# Tuning a minibinder against a clostridial HPt domain

The target was a histidine-containing phosphotransfer (HPt) domain-containing protein from Clostridia, and the binder was an 81-residue minibinder. All structures here were computed, so every effect on binding is a prediction rather than a measurement.

Target sequence: MADKVYVDSDLKALIPKFLENRKEEIVKARTLLKENNFSELAELGHAIKGTGGGYGFNFVTELGAKIEKAAKNEDQDEIKDLVKRLEEHLENAEIIYD

Starting binder: QEPPIERIIKSALRRFEAFEKELASGPGDDGPGRLSVKARLRDFLDTFEILLEEMDKLGVSDKELKAQIQRAMDEIRALLR

Folding the sequences together gives this model.
């Protein structure tokens, strides 16, 4: 079931790089999780939270905040699930420019 | 009427200025760390690079605005070293 994301058409030129950067963060998150580096995972979640709202990707902001909180709780299983949900959202989102 | 690209650039510059103020408050134990700061700085740099390219494509030549973008990009590059 595809998530619909409504993006200001004026931002269209920025979206490919925005998505590429978020996918790179997913790879980094999985590396940090393997290392049990929860401090840096919390920082990464904070950065993801800070970048999502400007483009209309509210679920990215939400997941970033949840990753940050789960990392502060050192909840490895929850972080793994949240990173998976973020990846699925980025892969499956239907972007509607309006 | 203001071209949409100039509105977008001014918004990006305001967001960068707000981020700079956040950094000036200093990293505490609970503040953003080095990884978070570098990630945000790279996002701003990418944004400004794309916006500068879009200005050129559209033939928009607001010299003051281009100078503001370039100064922001130079500052970000220095911080990322």
């Amino acid at each position: 079931m595809a998530d619909k994301v409504y993006v200001d058409s004026d931002l269209k030129a920025l979206i490919p790089k925005f998505l590429e950067n978020r996918k790179e963060e997913i790879v980094k998150a999985r590396t940090l999780l393997k290392e049990n580096n929860f401090s840096e995972l919390a920082e990464l979640g904070h950065a993801i939270k800070g970048t999502g709202g400007g483009y209309g990707f509210n679920f990215v902001t939400e997941l970033g905040a949840k990753i940050e909180k789960a990392a502060k709780n050192e909840d490895q299983d929850e972080i793994k699930d949240l990173v998976k949900r973020l990846e699925e959202h980025l892969e499956n989102a239907e972007i509607i420019y309006d | 009427q203001e071209p949409p690209i100039e509105r977008i650039i001014k918004s990006a510059l305001r967001r960068f200025e707000a981020f700079e103020k956040e950094l000036a408050s200093g990293p505490g134990d609970d503040g953003p760390g080095r990884l978070s700061v570098k990630a945000r700085l790279r996002d701003f740099l990418d944004t400004f690079e794309i916006l500068l390219e879009e200005m050129d494509k559209l033939g928009v030549s607001d010299k003051e605005l281009k100078a503001q973008i370039q100064r922001a990009m130079d500052e970000i590059r220095a911080l990322l070293r």

The binder lay against the target mainly through its second helix. At one end, binder L35, S36 and R40 covered a stretch from target E40 to G50. In the middle, binder D43 and D46 hydrogen-bonded to target N21. Farther along, binder T47, I50, L51 and E54 met the patch around target A13, L14 and K17. From the first helix, binder R7 and I8 reached target D10, with I8 also touching target L11.

Each round mutated the best design so far, called the current lead.

## Round 1: P4D

Binder P4, in the first helix, only grazed target D10. P4D was likely a setback for predicted binding and was dropped. The variant could not be placed reliably on the target, so its contacts were unknown. Repulsion between the new aspartate and target D10 was one possible cause.

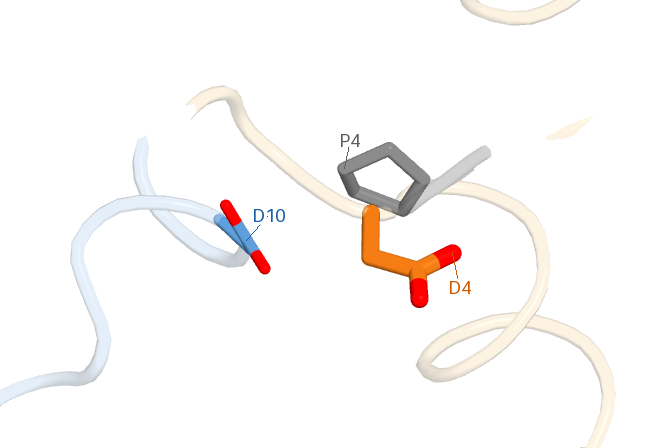
P4D near target D10, with the old side chain in gray, the new one in orange and the target in blue. In every panel, a dashed line is a polar contact in that particular model; some don't hold up in repeat predictions, and the text doesn't count them.

## Round 2: P32Q

Binder P32 sat in the loop before the second helix, with no lasting target contact. Here is what P32Q did: it raised predicted affinity, and the variant became the current lead. The glutamine brushed target H46, and binder S36 gained a backbone hydrogen bond to target E43. Replacing the rigid proline with a polar residue may have let the loop settle more favorably.

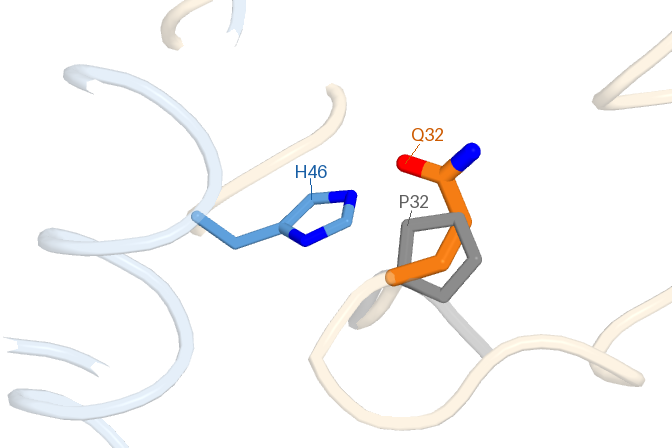
P32Q beside target H46.

## Round 3: G33R

Binder G33, next along the loop, lightly touched target E43. Modelled in complex with the target, the G33R variant seemed a weaker binder and was set aside. The arginine also only skimmed target E43, forming no salt bridge despite its opposite charge. The loop may have needed glycine's backbone freedom.

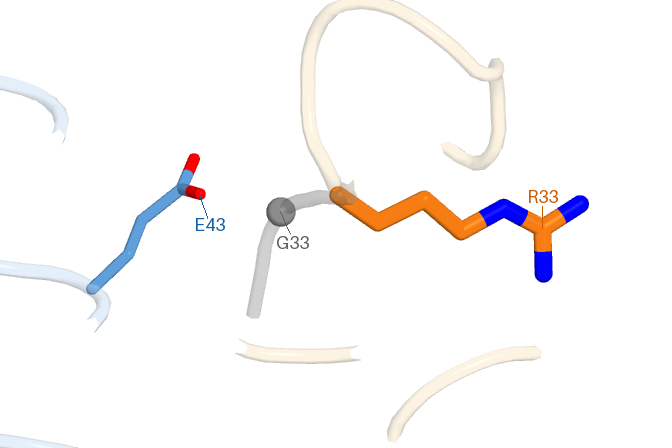
G33R beside target E43.

## Round 4: Q32L

Binder Q32 made only glancing contact with target H46. Q32L was flagged as probably looser than the current lead in the prediction, so glutamine stayed. Leucine touched target H46 just as lightly, and the contacts did not explain the difference. Since glutamine outperformed both proline and leucine, the position may prefer a polar side chain.

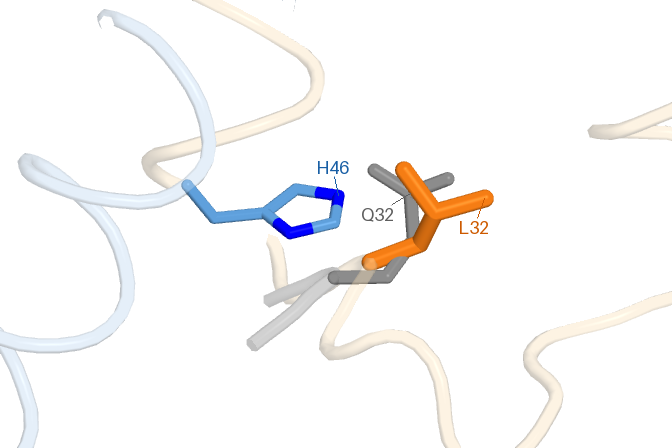
Q32L beside target H46.

## Round 5: G31S

Binder G31 lay in the loop, just within reach of target E43, H46 and E68. The G31S variant's predicted affinity seemed higher than that of the current lead, which it replaced. The serine packed against target A42, H46 and E68 and hydrogen-bonded to E68. A small hydroxyl side chain suits a carboxylate partner, and it probably helped anchor the loop.

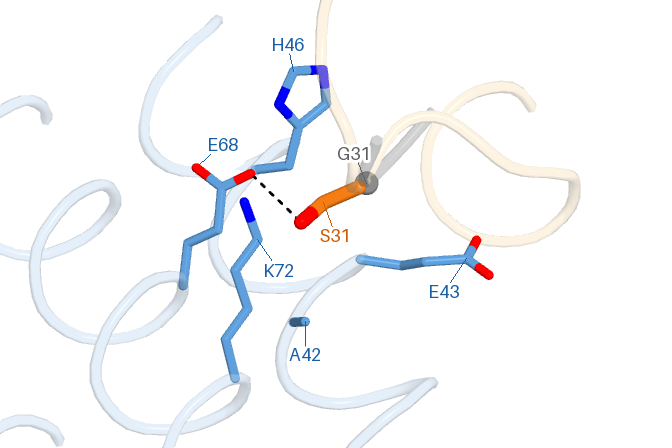
G31S among target A42, E43, H46, E68 and K72.

## Round 6: R40Q

Binder R40, in the second helix, rested on target A47 and G50. R40Q was likely an improvement in predicted binding and was carried forward. The glutamine kept the contact with target A47, while binder S36 gained a hydrogen bond to the backbone of target E43. A shorter, neutral side chain perhaps suited these small, uncharged target residues, where arginine had found no salt bridge.

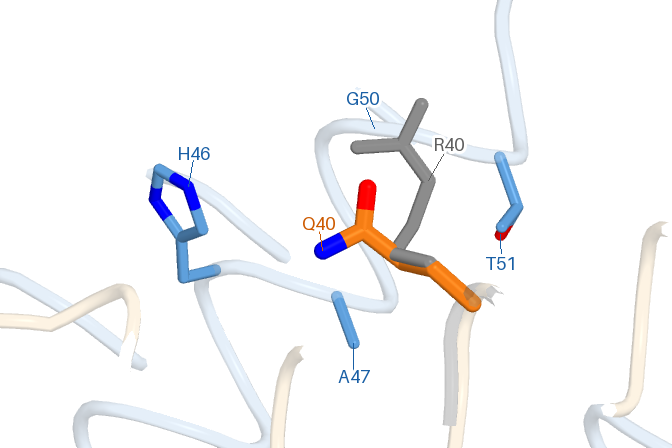
R40Q with target H46, A47, G50 and T51.

## Round 7: R7Y and I8F

Binder R7 formed a salt bridge with target D10, and binder I8 lay against target D10 and L11. Together, R7Y and I8F lowered predicted affinity, and neither was kept. The tyrosine made no stable contact, while the phenylalanine met target L11 and L14. Losing the salt bridge was a plausible cost, but the effects of the two mutations could not be separated.

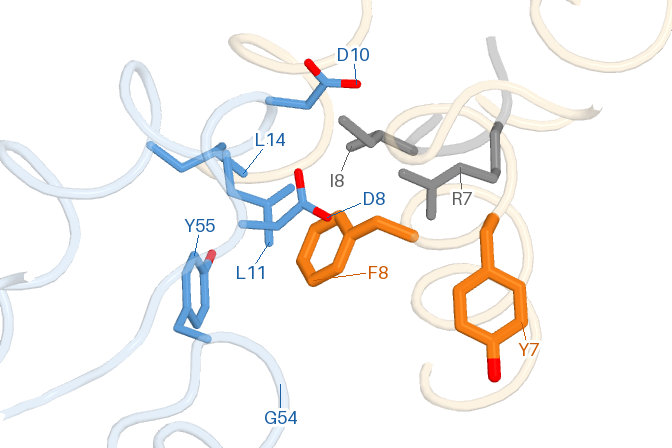
R7Y and I8F with target D8, D10, L11, L14, G54 and Y55.

## Round 8: L35M

In the current lead, binder L35 nestled against target K28, E40, E43 and L44, with a backbone hydrogen bond to E43. The modelled L35M variant seemed a weaker binder, so leucine stayed. Methionine retained the contacts with target E40 and E43 but lost K28 and L44. Binder S31 also lost its hold on target H46 and E68, including the hydrogen bond. Branched leucine may have seated this end of the helix, and the adjoining loop, better than flexible methionine did.

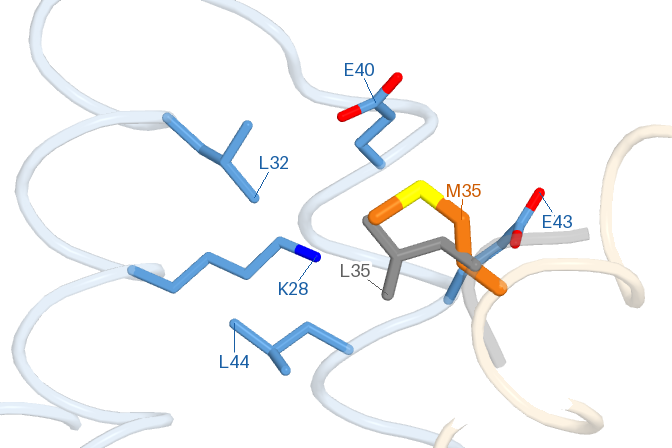
L35M with target K28, L32, E40, E43 and L44.

## Round 9: R7N and D43L

Binder R7 paired with target D10. Binder D43 hydrogen-bonded to target N21, formed a salt bridge with target R22 and touched target T51, while lying near the like charge of target E25. R7N with D43L was flagged as probably far looser than the current lead in the prediction and was discarded. No reliable binding arrangement emerged. Each mutation removed one partner of a salt bridge, so either or both could have been responsible.

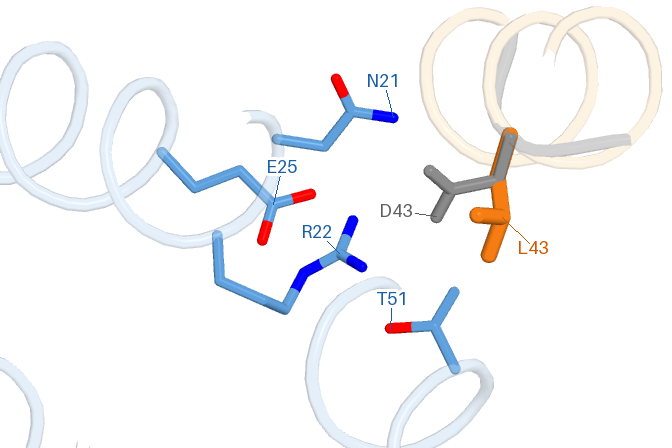
D43L laid onto the earlier design's pose, with target N21, R22, E25 and T51.

## Round 10: L79M

Binder L79, in the third helix, had no consistent contact with the target. The L79M variant's predicted affinity seemed about the same as that of the current lead, which was retained. Methionine likewise stayed off the interface. Binder L35 lost its contact with target K28, apparently at little cost.

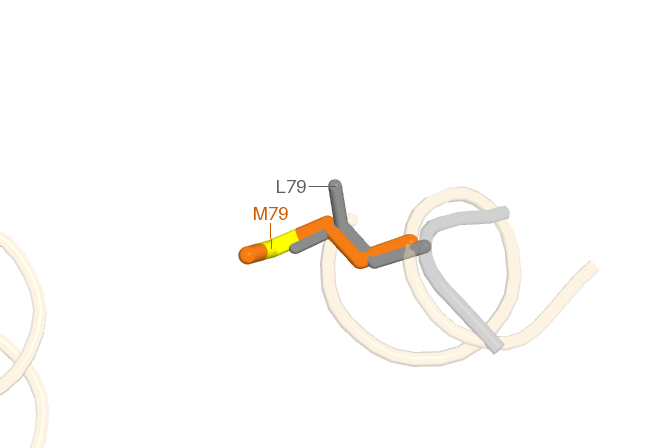
L79M, with no target residue close enough to draw.

## Round 11: D43S

This time binder D43, the partner of target N21, R22 and T51, was mutated alone. D43S was likely a large setback for predicted binding and was rejected. The variant had no dependable placement on the target. Serine is shorter than aspartate and uncharged, so it could not replace the salt bridge to target R22. Aspartate's interactions apparently far outweighed any repulsion from target E25.

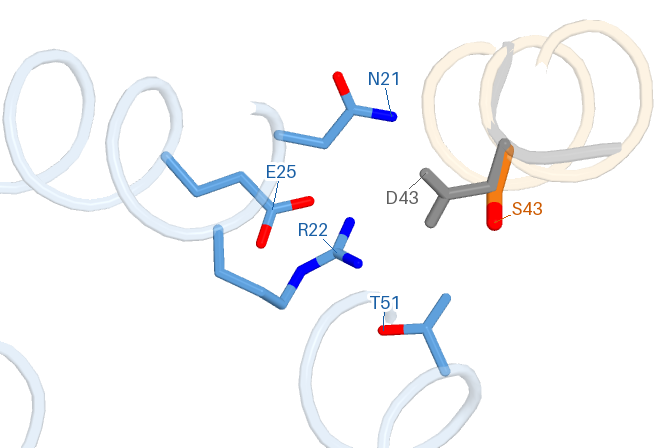
D43S laid onto the earlier design's pose, with target N21, R22, E25 and T51.

## Round 12: A39L and T47A

Binder A39 only just reached target A47, while binder T47 rested on target L14 and hydrogen-bonded to target Y55. Here is what A39L and T47A did together: they raised predicted affinity, and both entered the current lead.

The new leucine packed against target L44 and A47, as binder L35 gave up its contact with target L44. The new alanine merely brushed target L14 and Y55, without the hydrogen bond. Added hydrophobic packing may have outweighed that loss, but neither mutation was tested alone.

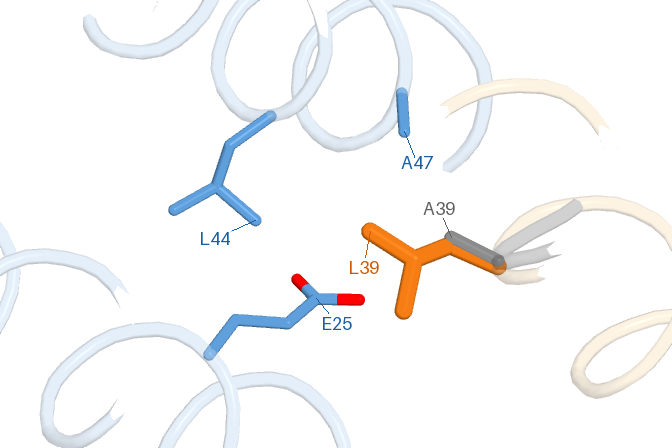
A39L with target E25, L44 and A47.

## Round 13: K66E

Binder K66, in the third helix, made no lasting target contact. Modelled with the target, the K66E variant seemed no different as a binder and was not adopted. Glutamate found no partner either, so the charge reversal was probably too remote to matter.

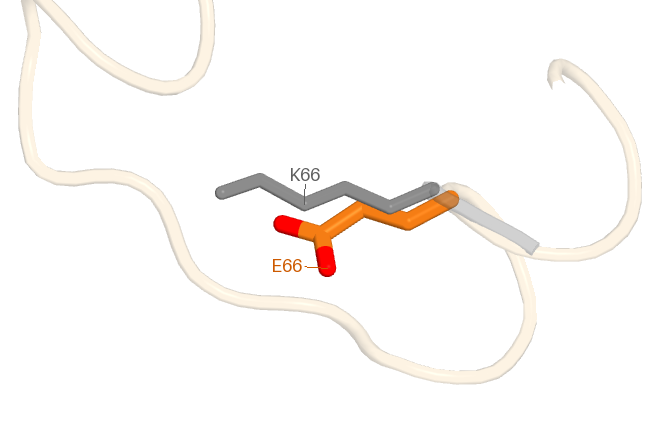
K66E, with no target residue near enough to show.

## Round 14: E54Q

Binder E54 leaned on target A13 from the far end of the second helix. E54Q was probably indistinguishable from the current lead in predicted binding, and glutamate stayed. Glutamine made the same contact, suggesting that this packing did not require a negative charge.

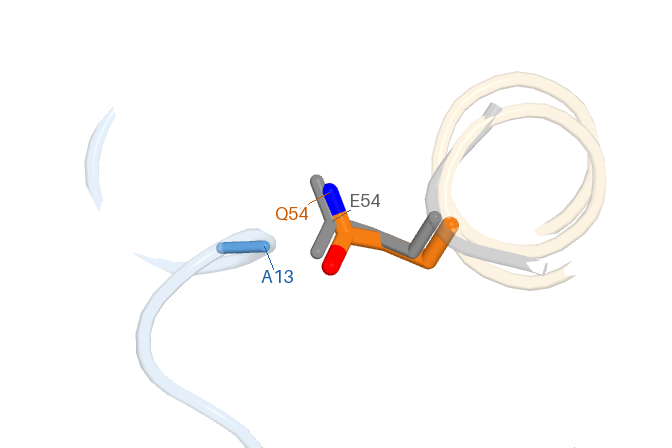
E54Q beside target A13.

## Round 15: S36N and E54R

Binder S36 lay against target E43 and made a backbone hydrogen bond to it, while binder E54 touched target A13. With S36N and E54R, predicted affinity seemed lower than that of the current lead, and the pair was dropped.

The asparagine met target A47 instead of E43, the arginine scarcely reached target A13, and the binder shifted. Binder L35 gained contacts with target L44 and A47, and binder L39 with target E25, while binder D29 moved away from the like charge of target E68. However, binder P4 and I8 lost target D10 and L11, respectively. The new seating apparently cost more than it offered, though neither mutation could be singled out.

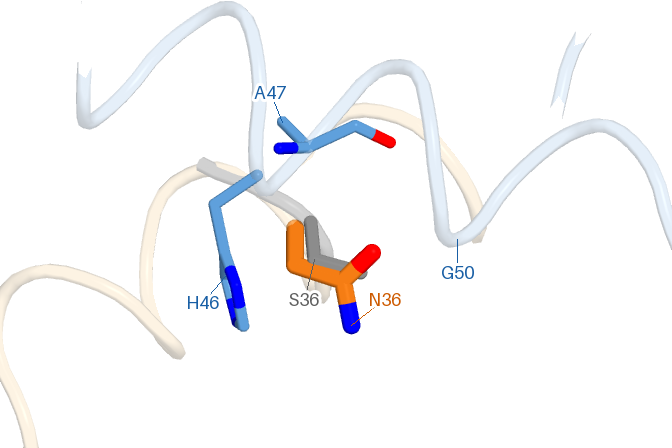
S36N with target H46, A47 and G50, with the old binder laid onto the new pose.

## Round 16: R81Q

Binder R81, the last residue of the chain, had no stable target contact. R81Q was likely a wash for predicted binding and was not kept. Glutamine also remained outside the interface, which probably explained the indifference.

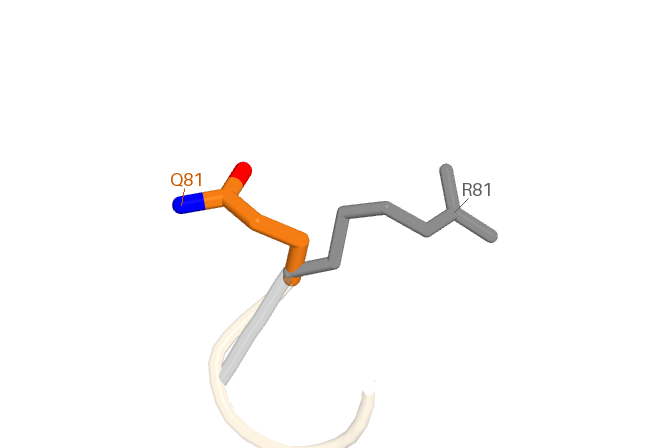
R81Q, with no target residue within drawing range.

## Round 17: S36Y and D43Y

Binder S36 engaged target E43, and binder D43 engaged target N21, R22 and T51. Together, S36Y and D43Y sharply lowered predicted affinity, and both were rejected. No trustworthy arrangement of the complex emerged. The bulky rings may have crowded the interface, although D43S suggested that losing the aspartate could have been enough.

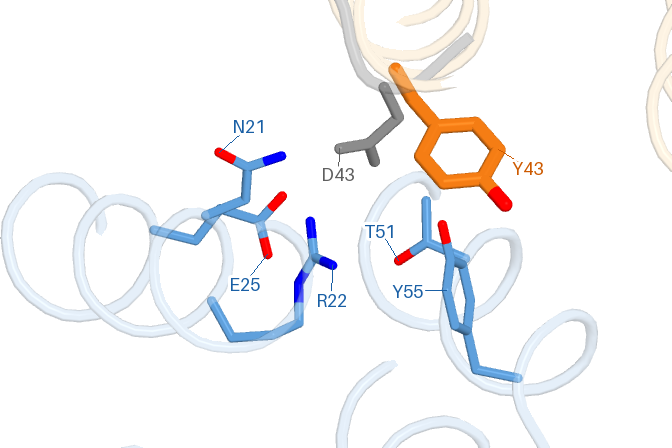
D43Y with target N21, R22, E25, T51 and Y55.

## The final design

The best design came from round 12 and carried G31S, P32Q, A39L, R40Q and T47A. It was predicted to bind far better than the start, with a confidently modelled interface.

Final binder: QEPPIERIIKSALRRFEAFEKELASGPGDDSQGRLSVKLQLRDFLDAFEILLEEMDKLGVSDKELKAQIQRAMDEIRALLR

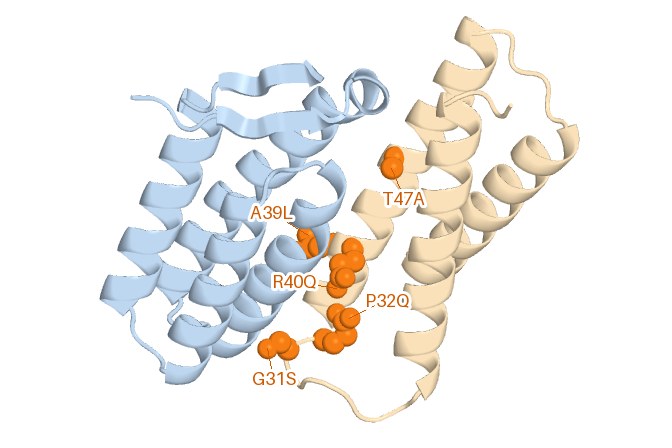
The final complex, with the target in pale blue, the binder in pale orange and the side chains that differ from the start as orange spheres.

## What this target wants from a binder

The predictions favor an interface carried by the binder's second helix, with aspartate at position 43 facing target N21 and R22. Every variant lacking it fared far worse. Hydrophobic side chains flank this polar center: binder I50 and L51 cover target L14, and binder L39, introduced together with T47A, covers target L44 and A47. On the same helix, leucine is favored over methionine at 35 and glutamine over arginine at 40.

In the binder's loop, the predictions favor serine at 31 to hydrogen-bond with target E68, glutamine at 32 and glycine at 33. Binder D29 and D30 form salt bridges with target K72, though neither was varied.

The predictions argue against aspartate at binder position 4, near target D10. They also support keeping binder R7, I8 and the small S36, although these were changed only in double mutants. Mutations at binder positions 66, 79 and 81, away from the interface, offered no predicted gain.